The starting design is a nanobody that lies against a lipocalin-like domain-containing protein from Bacteroidota, mainly through its CDR1 and CDR3 loops.

Target: MVKVIFSNSKIYKMKTILSLLCFFSAAFTYAQSPVGKWKKISHVSSYEGQTFDSHKALLQSRPCAAKVIWEINEDGTFRQNLEASGCDESYKKIQTKMYSQSVWKLAGNKLFIGGKEGIGQNYTISISGNKLVMTGTDGQGTITYQKS

Starting design: QVQLVESGGGLVQPGGSLRLSCAASGFSRLFYSRLSLGWFRQAPGQGLEAVAAISGRGGRTYYADSVKGRFTISRDNSKNTLYLQMNSLRAEDTAVYYCAASGNPEFFPLFGFDYWGQGTLVTVSS

Numbering is sequential along each chain, and residues belong to the binder unless marked as the target's. In CDR1, F27, L30 and F31 cover the stretch from target Y47 to F52. R57 in CDR2 pairs with target D138, while CDR3 spans strands, loops and helices. All structures here are predictions, and each verdict on binding is computed from them rather than measured.

## Step 1: D114

Problem: What does D114->W do in CDR3?

Solution: The modelled interface deteriorates sharply. Aspartate forms a salt bridge with target K40, which bulky, neutral tryptophan cannot replace, and the variant cannot be placed reliably.

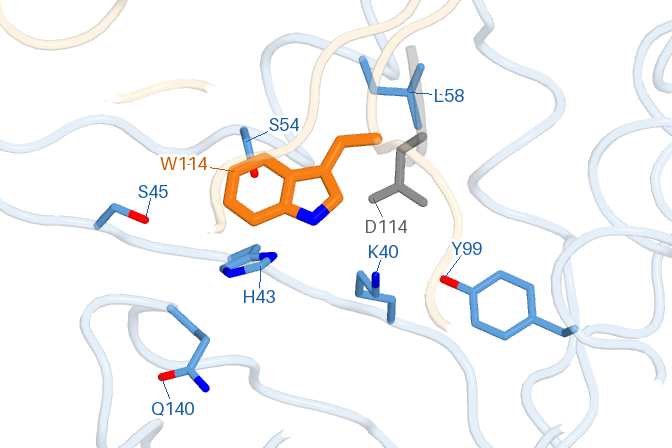
D114->W near target K40 and L58, with the old side chain gray, the new one orange and target residues blue. Each close-up shows one of several predicted models, with close polar atoms joined by dashes; the description keeps to bonds found in a majority of the models.

## Step 2: G103

Problem: How does G103->P in CDR3 fare?

Solution: Predicted affinity is much higher, and this becomes the best design so far. Glycine only grazes the target, whereas proline rests against target H43 and S54. Its ring probably fills space and stiffens the loop.

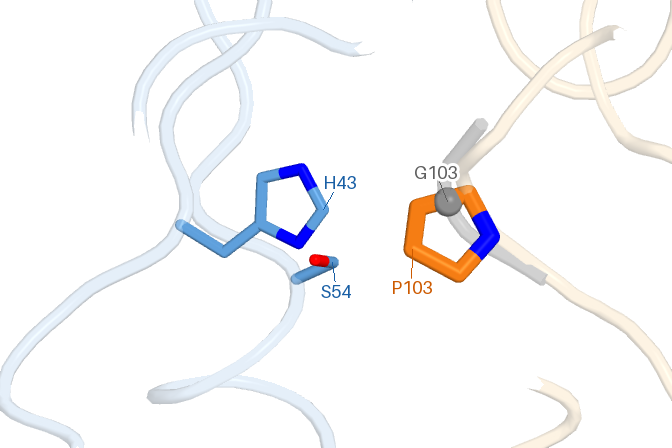
G103->P beside target H43 and S54.

## Step 3: L30, F31, N104

Problem: What follows from L30->E and F31->V in CDR1, with N104->D in CDR3?

Solution: Predicted affinity is far lower. No dependable pose remains to replace the contacts of L30 with target Y47, F31 with target F52, and N104 with target Q140. Lost hydrophobic surface and added negative charge may both contribute.

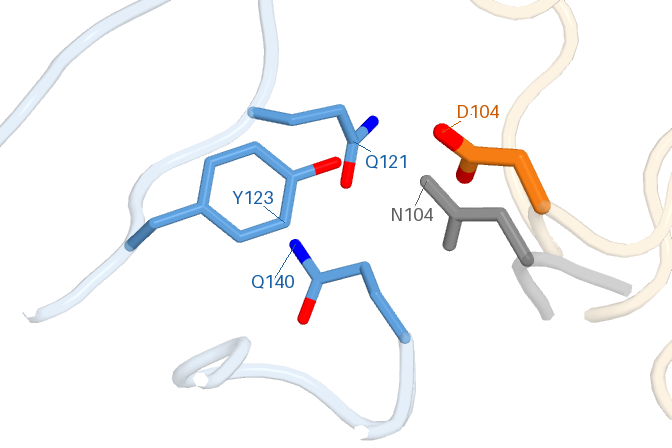
N104->D near target Q121, Y123 and Q140.

## Step 4: G112, F113, D114

Problem: What if CDR3 takes G112->S, F113->G and D114->L?

Solution: The modelled interface deteriorates severely, leaving the binder's placement uncertain. Beforehand, the backbones of G112 and F113 hydrogen-bond to target Y99 and Q95, respectively. Moving the flexible glycine may disturb that geometry.

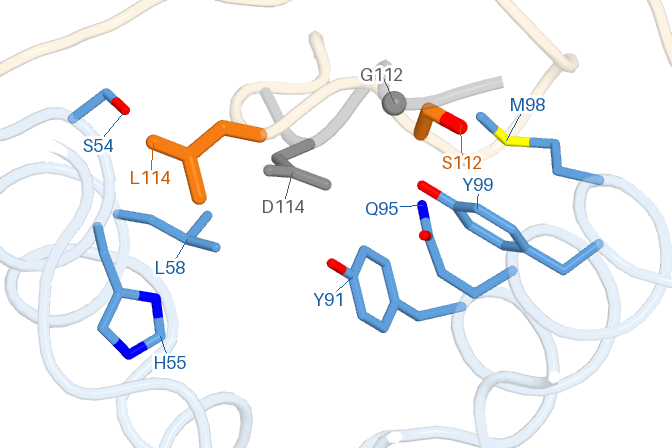
G112->S and D114->L, laid onto the earlier pose, near target L58, Q95 and Y99.

## Step 5: R57, F111, D114

Problem: How do R57->W, F111->M and D114->Y act together?

Solution: Predicted affinity is much lower. The pose shifts: W57 meets target Y47 instead of bonding to target D138, and M111 only skims the site that phenylalanine fills beside target Y99 and I113. New contacts from Y114 to target Q95 and R62 do not compensate.

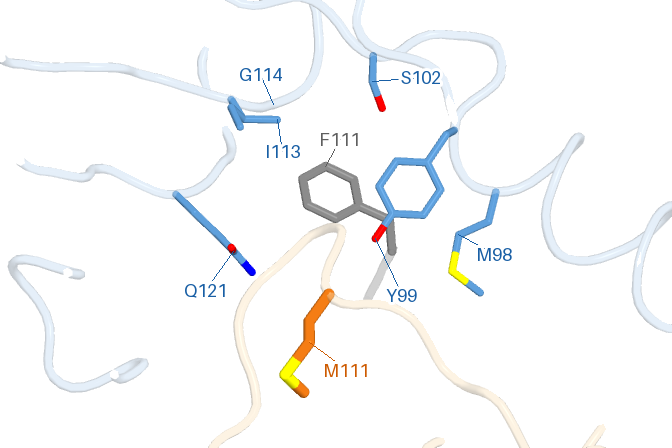
F111->M among target Y99, I113 and Q121.

## Step 6: L110

Problem: What does L110->N change in CDR3?

Solution: The modelled interface deteriorates. Either side chain merely brushes target M98, so direct contacts explain little. Neighbouring F111 loses target Q121, suggesting an indirect effect on the loop.

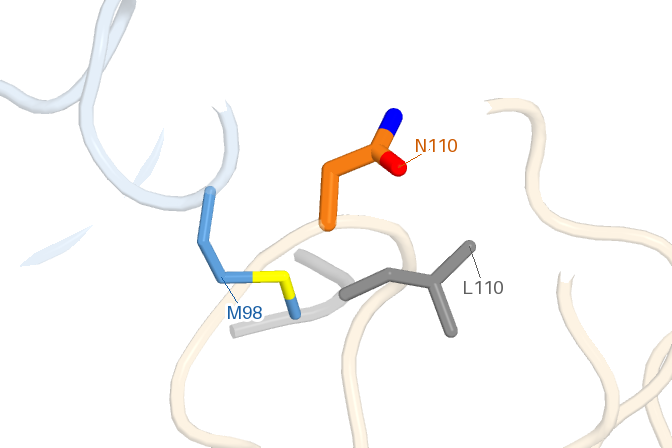
L110->N near target M98.

## Step 7: R57, P103, Y115

Problem: What comes of R57->Y, P103->A and Y115->W?

Solution: Predicted affinity drops steeply. Hydrogen bonds from R57 and Y115 to the target backbone at D138 and S54 disappear, and alanine lacks proline's contact with target H43. Any of these losses could matter.

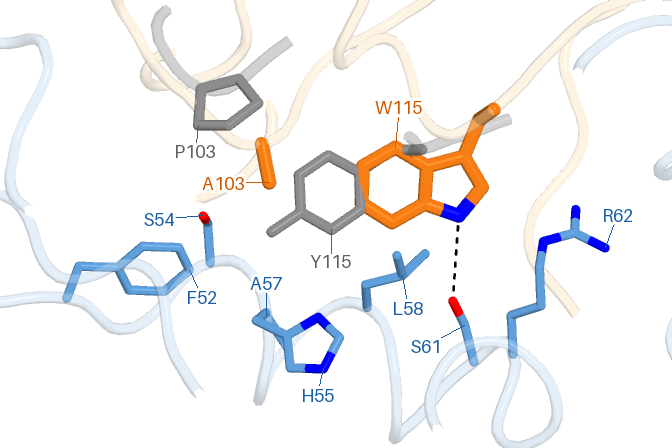
Y115->W and P103->A near target S54 and L58.

## Step 8: S28, L30, P109

Problem: How does the design respond to S28->A, L30->F and P109->W?

Solution: Predicted affinity is lower. A28 grazes target F52, F30 trades target E48 for Q50, and W109 newly reaches target G115 and E117. These contacts do not explain the decline.

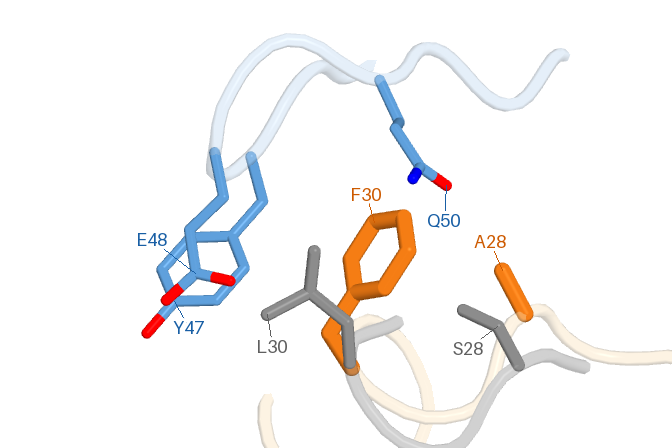
L30->F and S28->A with target Y47, E48 and Q50.

## Step 9: F31, F108, L110

Problem: What happens with F31->D, F108->V and L110->I?

Solution: The modelled interface deteriorates greatly. In a shifted pose, D31 leaves the target strand around F52, and V108 loses target I119 and G120, although I110 now meets target I119. Both rings probably supply surface that their smaller replacements lack.

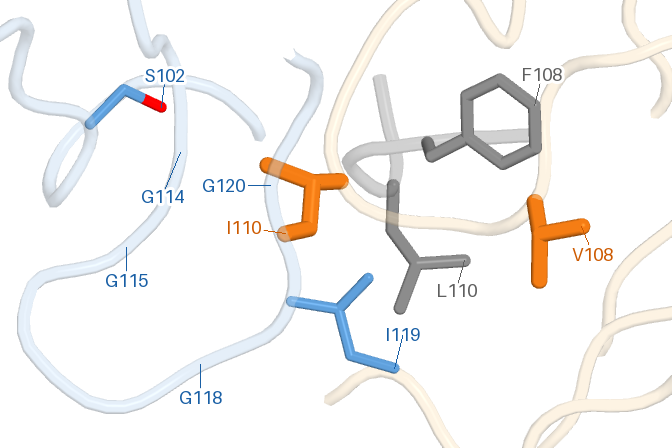
F108->V and L110->I near target I119 and G120, with the old binder laid onto the new pose.

## Step 10: F111

Problem: What does F111->I do alone?

Solution: Predicted affinity is lower. Phenylalanine touches target Y99, I113, G114 and Q121, while isoleucine keeps only target G114. With these neighbours in the loop, the shorter side chain seems to fit less well.

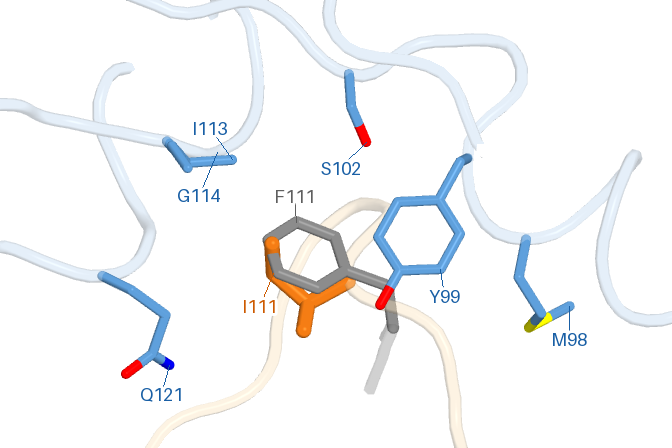
F111->I among target Y99, I113, G114 and Q121.

## Step 11: R57, F111, G112

Problem: What is the effect of R57->Y, F111->Y and G112->Y?

Solution: The modelled interface deteriorates markedly. Y57 has no stable partner, and Y111 makes only glancing contacts. Y112 lies against target F78 and Y99 but lacks glycine's backbone hydrogen bond, so its bulk may displace the loop.

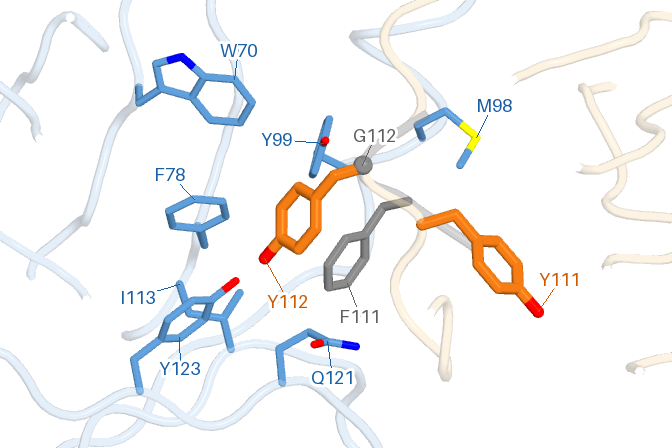
F111->Y and G112->Y near target F78, M98 and Y99.

## Step 12: P103, F108, F111

Problem: Where do P103->G, F108->Y and F111->I lead?

Solution: Predicted affinity is far lower. Y108 gains a backbone hydrogen bond to target Q121, but I111 keeps only target Y99, and G103 hardly reaches target H43 and S54. Step 2 suggests that losing proline is part of the cost.

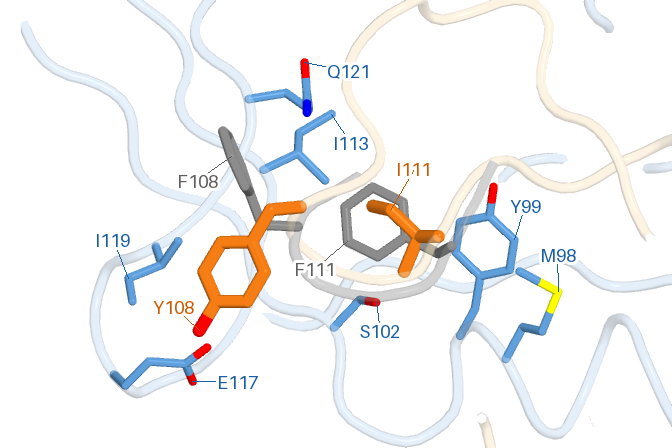
F111->I and F108->Y near target Y99, I119 and Q121.

## Step 13: F31

Problem: How does F31->L fare in CDR1?

Solution: The modelled interface deteriorates sharply. Phenylalanine spans target S45, Q50, T51 and F52, whereas leucine reaches only the last. These strands appear to favor a broad, flat ring over hydrophobicity alone.

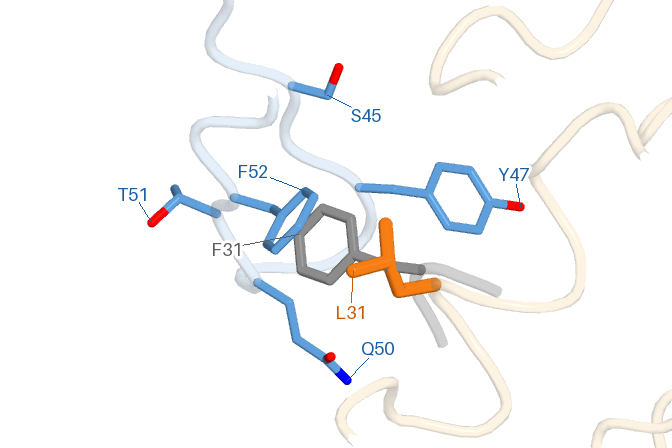
F31->L beside target S45, Q50, T51 and F52.

## Step 14: R34, P103, F108

Problem: What results from R34->I, P103->S and F108->Y?

Solution: Predicted affinity is much lower. I34 retains target Y47, S103 hydrogen-bonds to target H43 and S54, and Y108 bonds to the backbone of target G120. However, G112 loses its bond to target Y99, perhaps because the loop settles differently without proline.

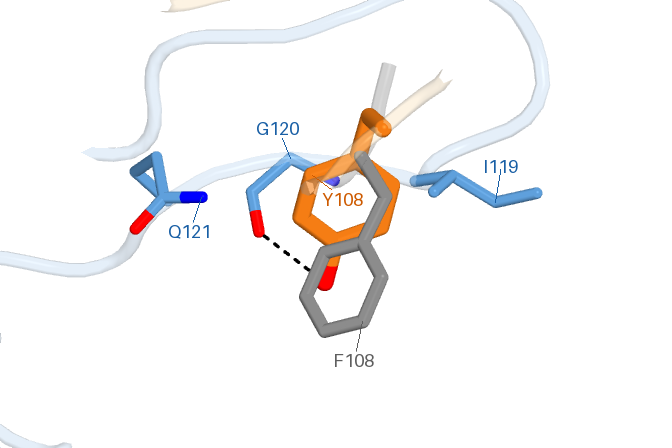
F108->Y beside target I119, G120 and Q121.

## Step 15: F31, R57, F111

Problem: What if F31->L comes with R57->Y and F111->L?

Solution: The modelled interface deteriorates. L31 keeps only target F52, L111 keeps only target Y99, and the bond to target D138 is gone. The contacts leave unclear why this costs less than F31->L alone.

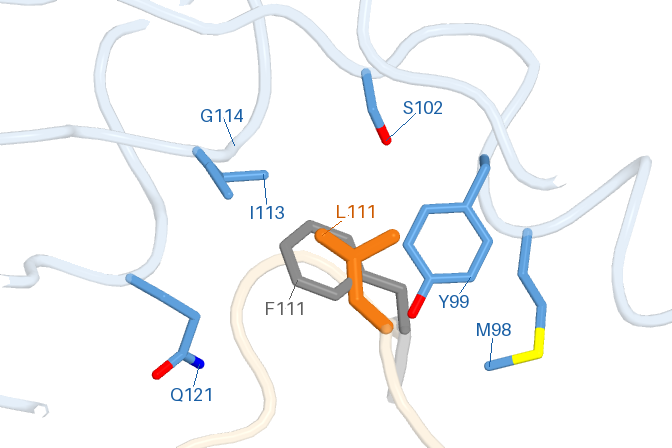
F111->L near target Y99, I113 and Q121.

## Step 16: F113

Problem: What does F113->D do in CDR3?

Solution: Predicted affinity falls a long way. Aspartate gains a salt bridge with target K40 but gives up contact with target M98 and the backbone bond to target Q95. F108 also loses target I119 and G120, suggesting a wider disturbance.

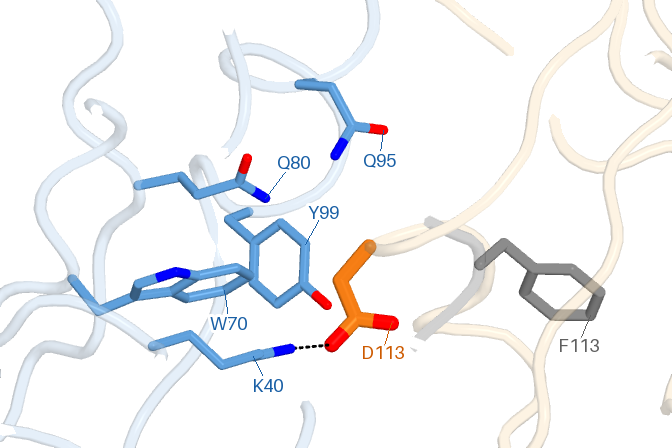
F113->D near target K40 and Q95, with the old binder laid onto the new pose.

## Step 17: P105

Problem: How does P105->K in CDR3 turn out?

Solution: The modelled interface deteriorates greatly. Proline sits against target G139 and Q140, while lysine only brushes target D138 despite their opposite charges. A compact, rigid residue seems to suit this target loop.

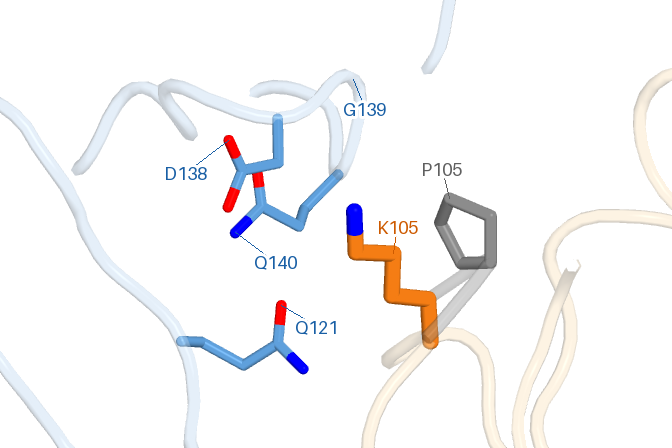
P105->K near target D138, G139 and Q140.

## Step 18: F108, L110, F111

Problem: What do F108->Y, L110->N and F111->I do together?

Solution: Predicted affinity is much higher, and all three mutations are kept. Y108 adds target Q121 to its contacts, and I111 nestles against target I113 and Q121. N110 now meets target Q101, S102, G114 and G115, with a backbone hydrogen bond to target S102, a polar setting that plausibly suits asparagine. Since L110->N and F111->I each lower predicted affinity alone, the mutations probably cooperate to reseat this stretch of CDR3.

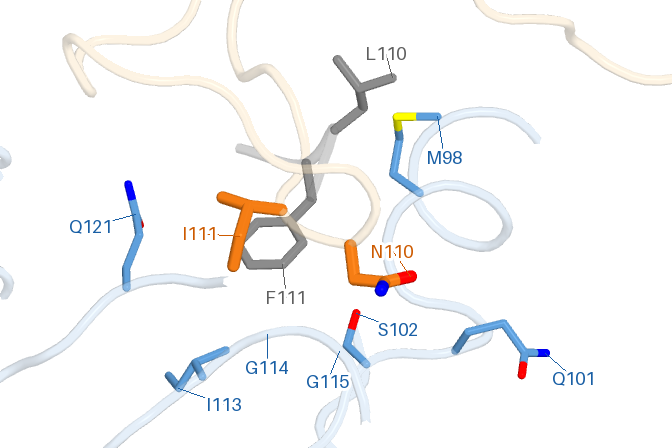
F111->I and L110->N among target Q101, S102, I113 and Q121.

## The resulting design

The best design overall comes from step 18 and carries G103->P, F108->Y, L110->N and F111->I.

Final design: QVQLVESGGGLVQPGGSLRLSCAASGFSRLFYSRLSLGWFRQAPGQGLEAVAAISGRGGRTYYADSVKGRFTISRDNSKNTLYLQMNSLRAEDTAVYYCAASPNPEFYPNIGFDYWGQGTLVTVSS

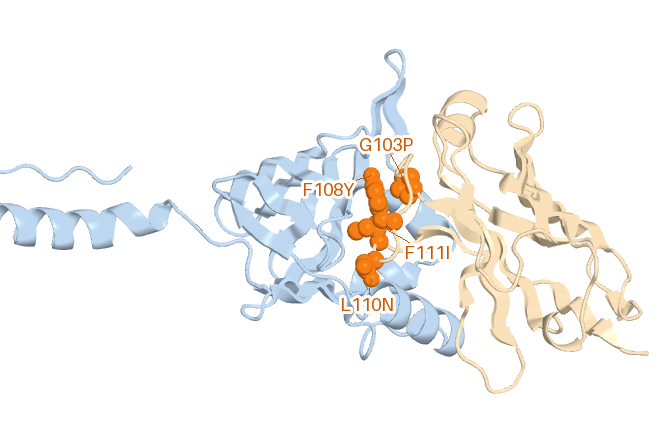
The final complex, with the target pale blue, the binder pale orange and side chains changed from the start as orange spheres.

The predictions favor an aromatic F31 across the target strand around F52, R57 within bonding reach of target D138, and compact prolines at 103 and 105. They favor Y108, N110 and I111 as a set; in the other settings tried, designs with F111 fare better. Further along CDR3, they favor keeping G112, F113 and Y115, which hydrogen-bond to the target's helices, together with D114.

They disfavor a smaller side chain at 31, lysine at 105, aspartate at 113 and bulk at 114, and a new contact seldom makes up for disturbing the existing ones.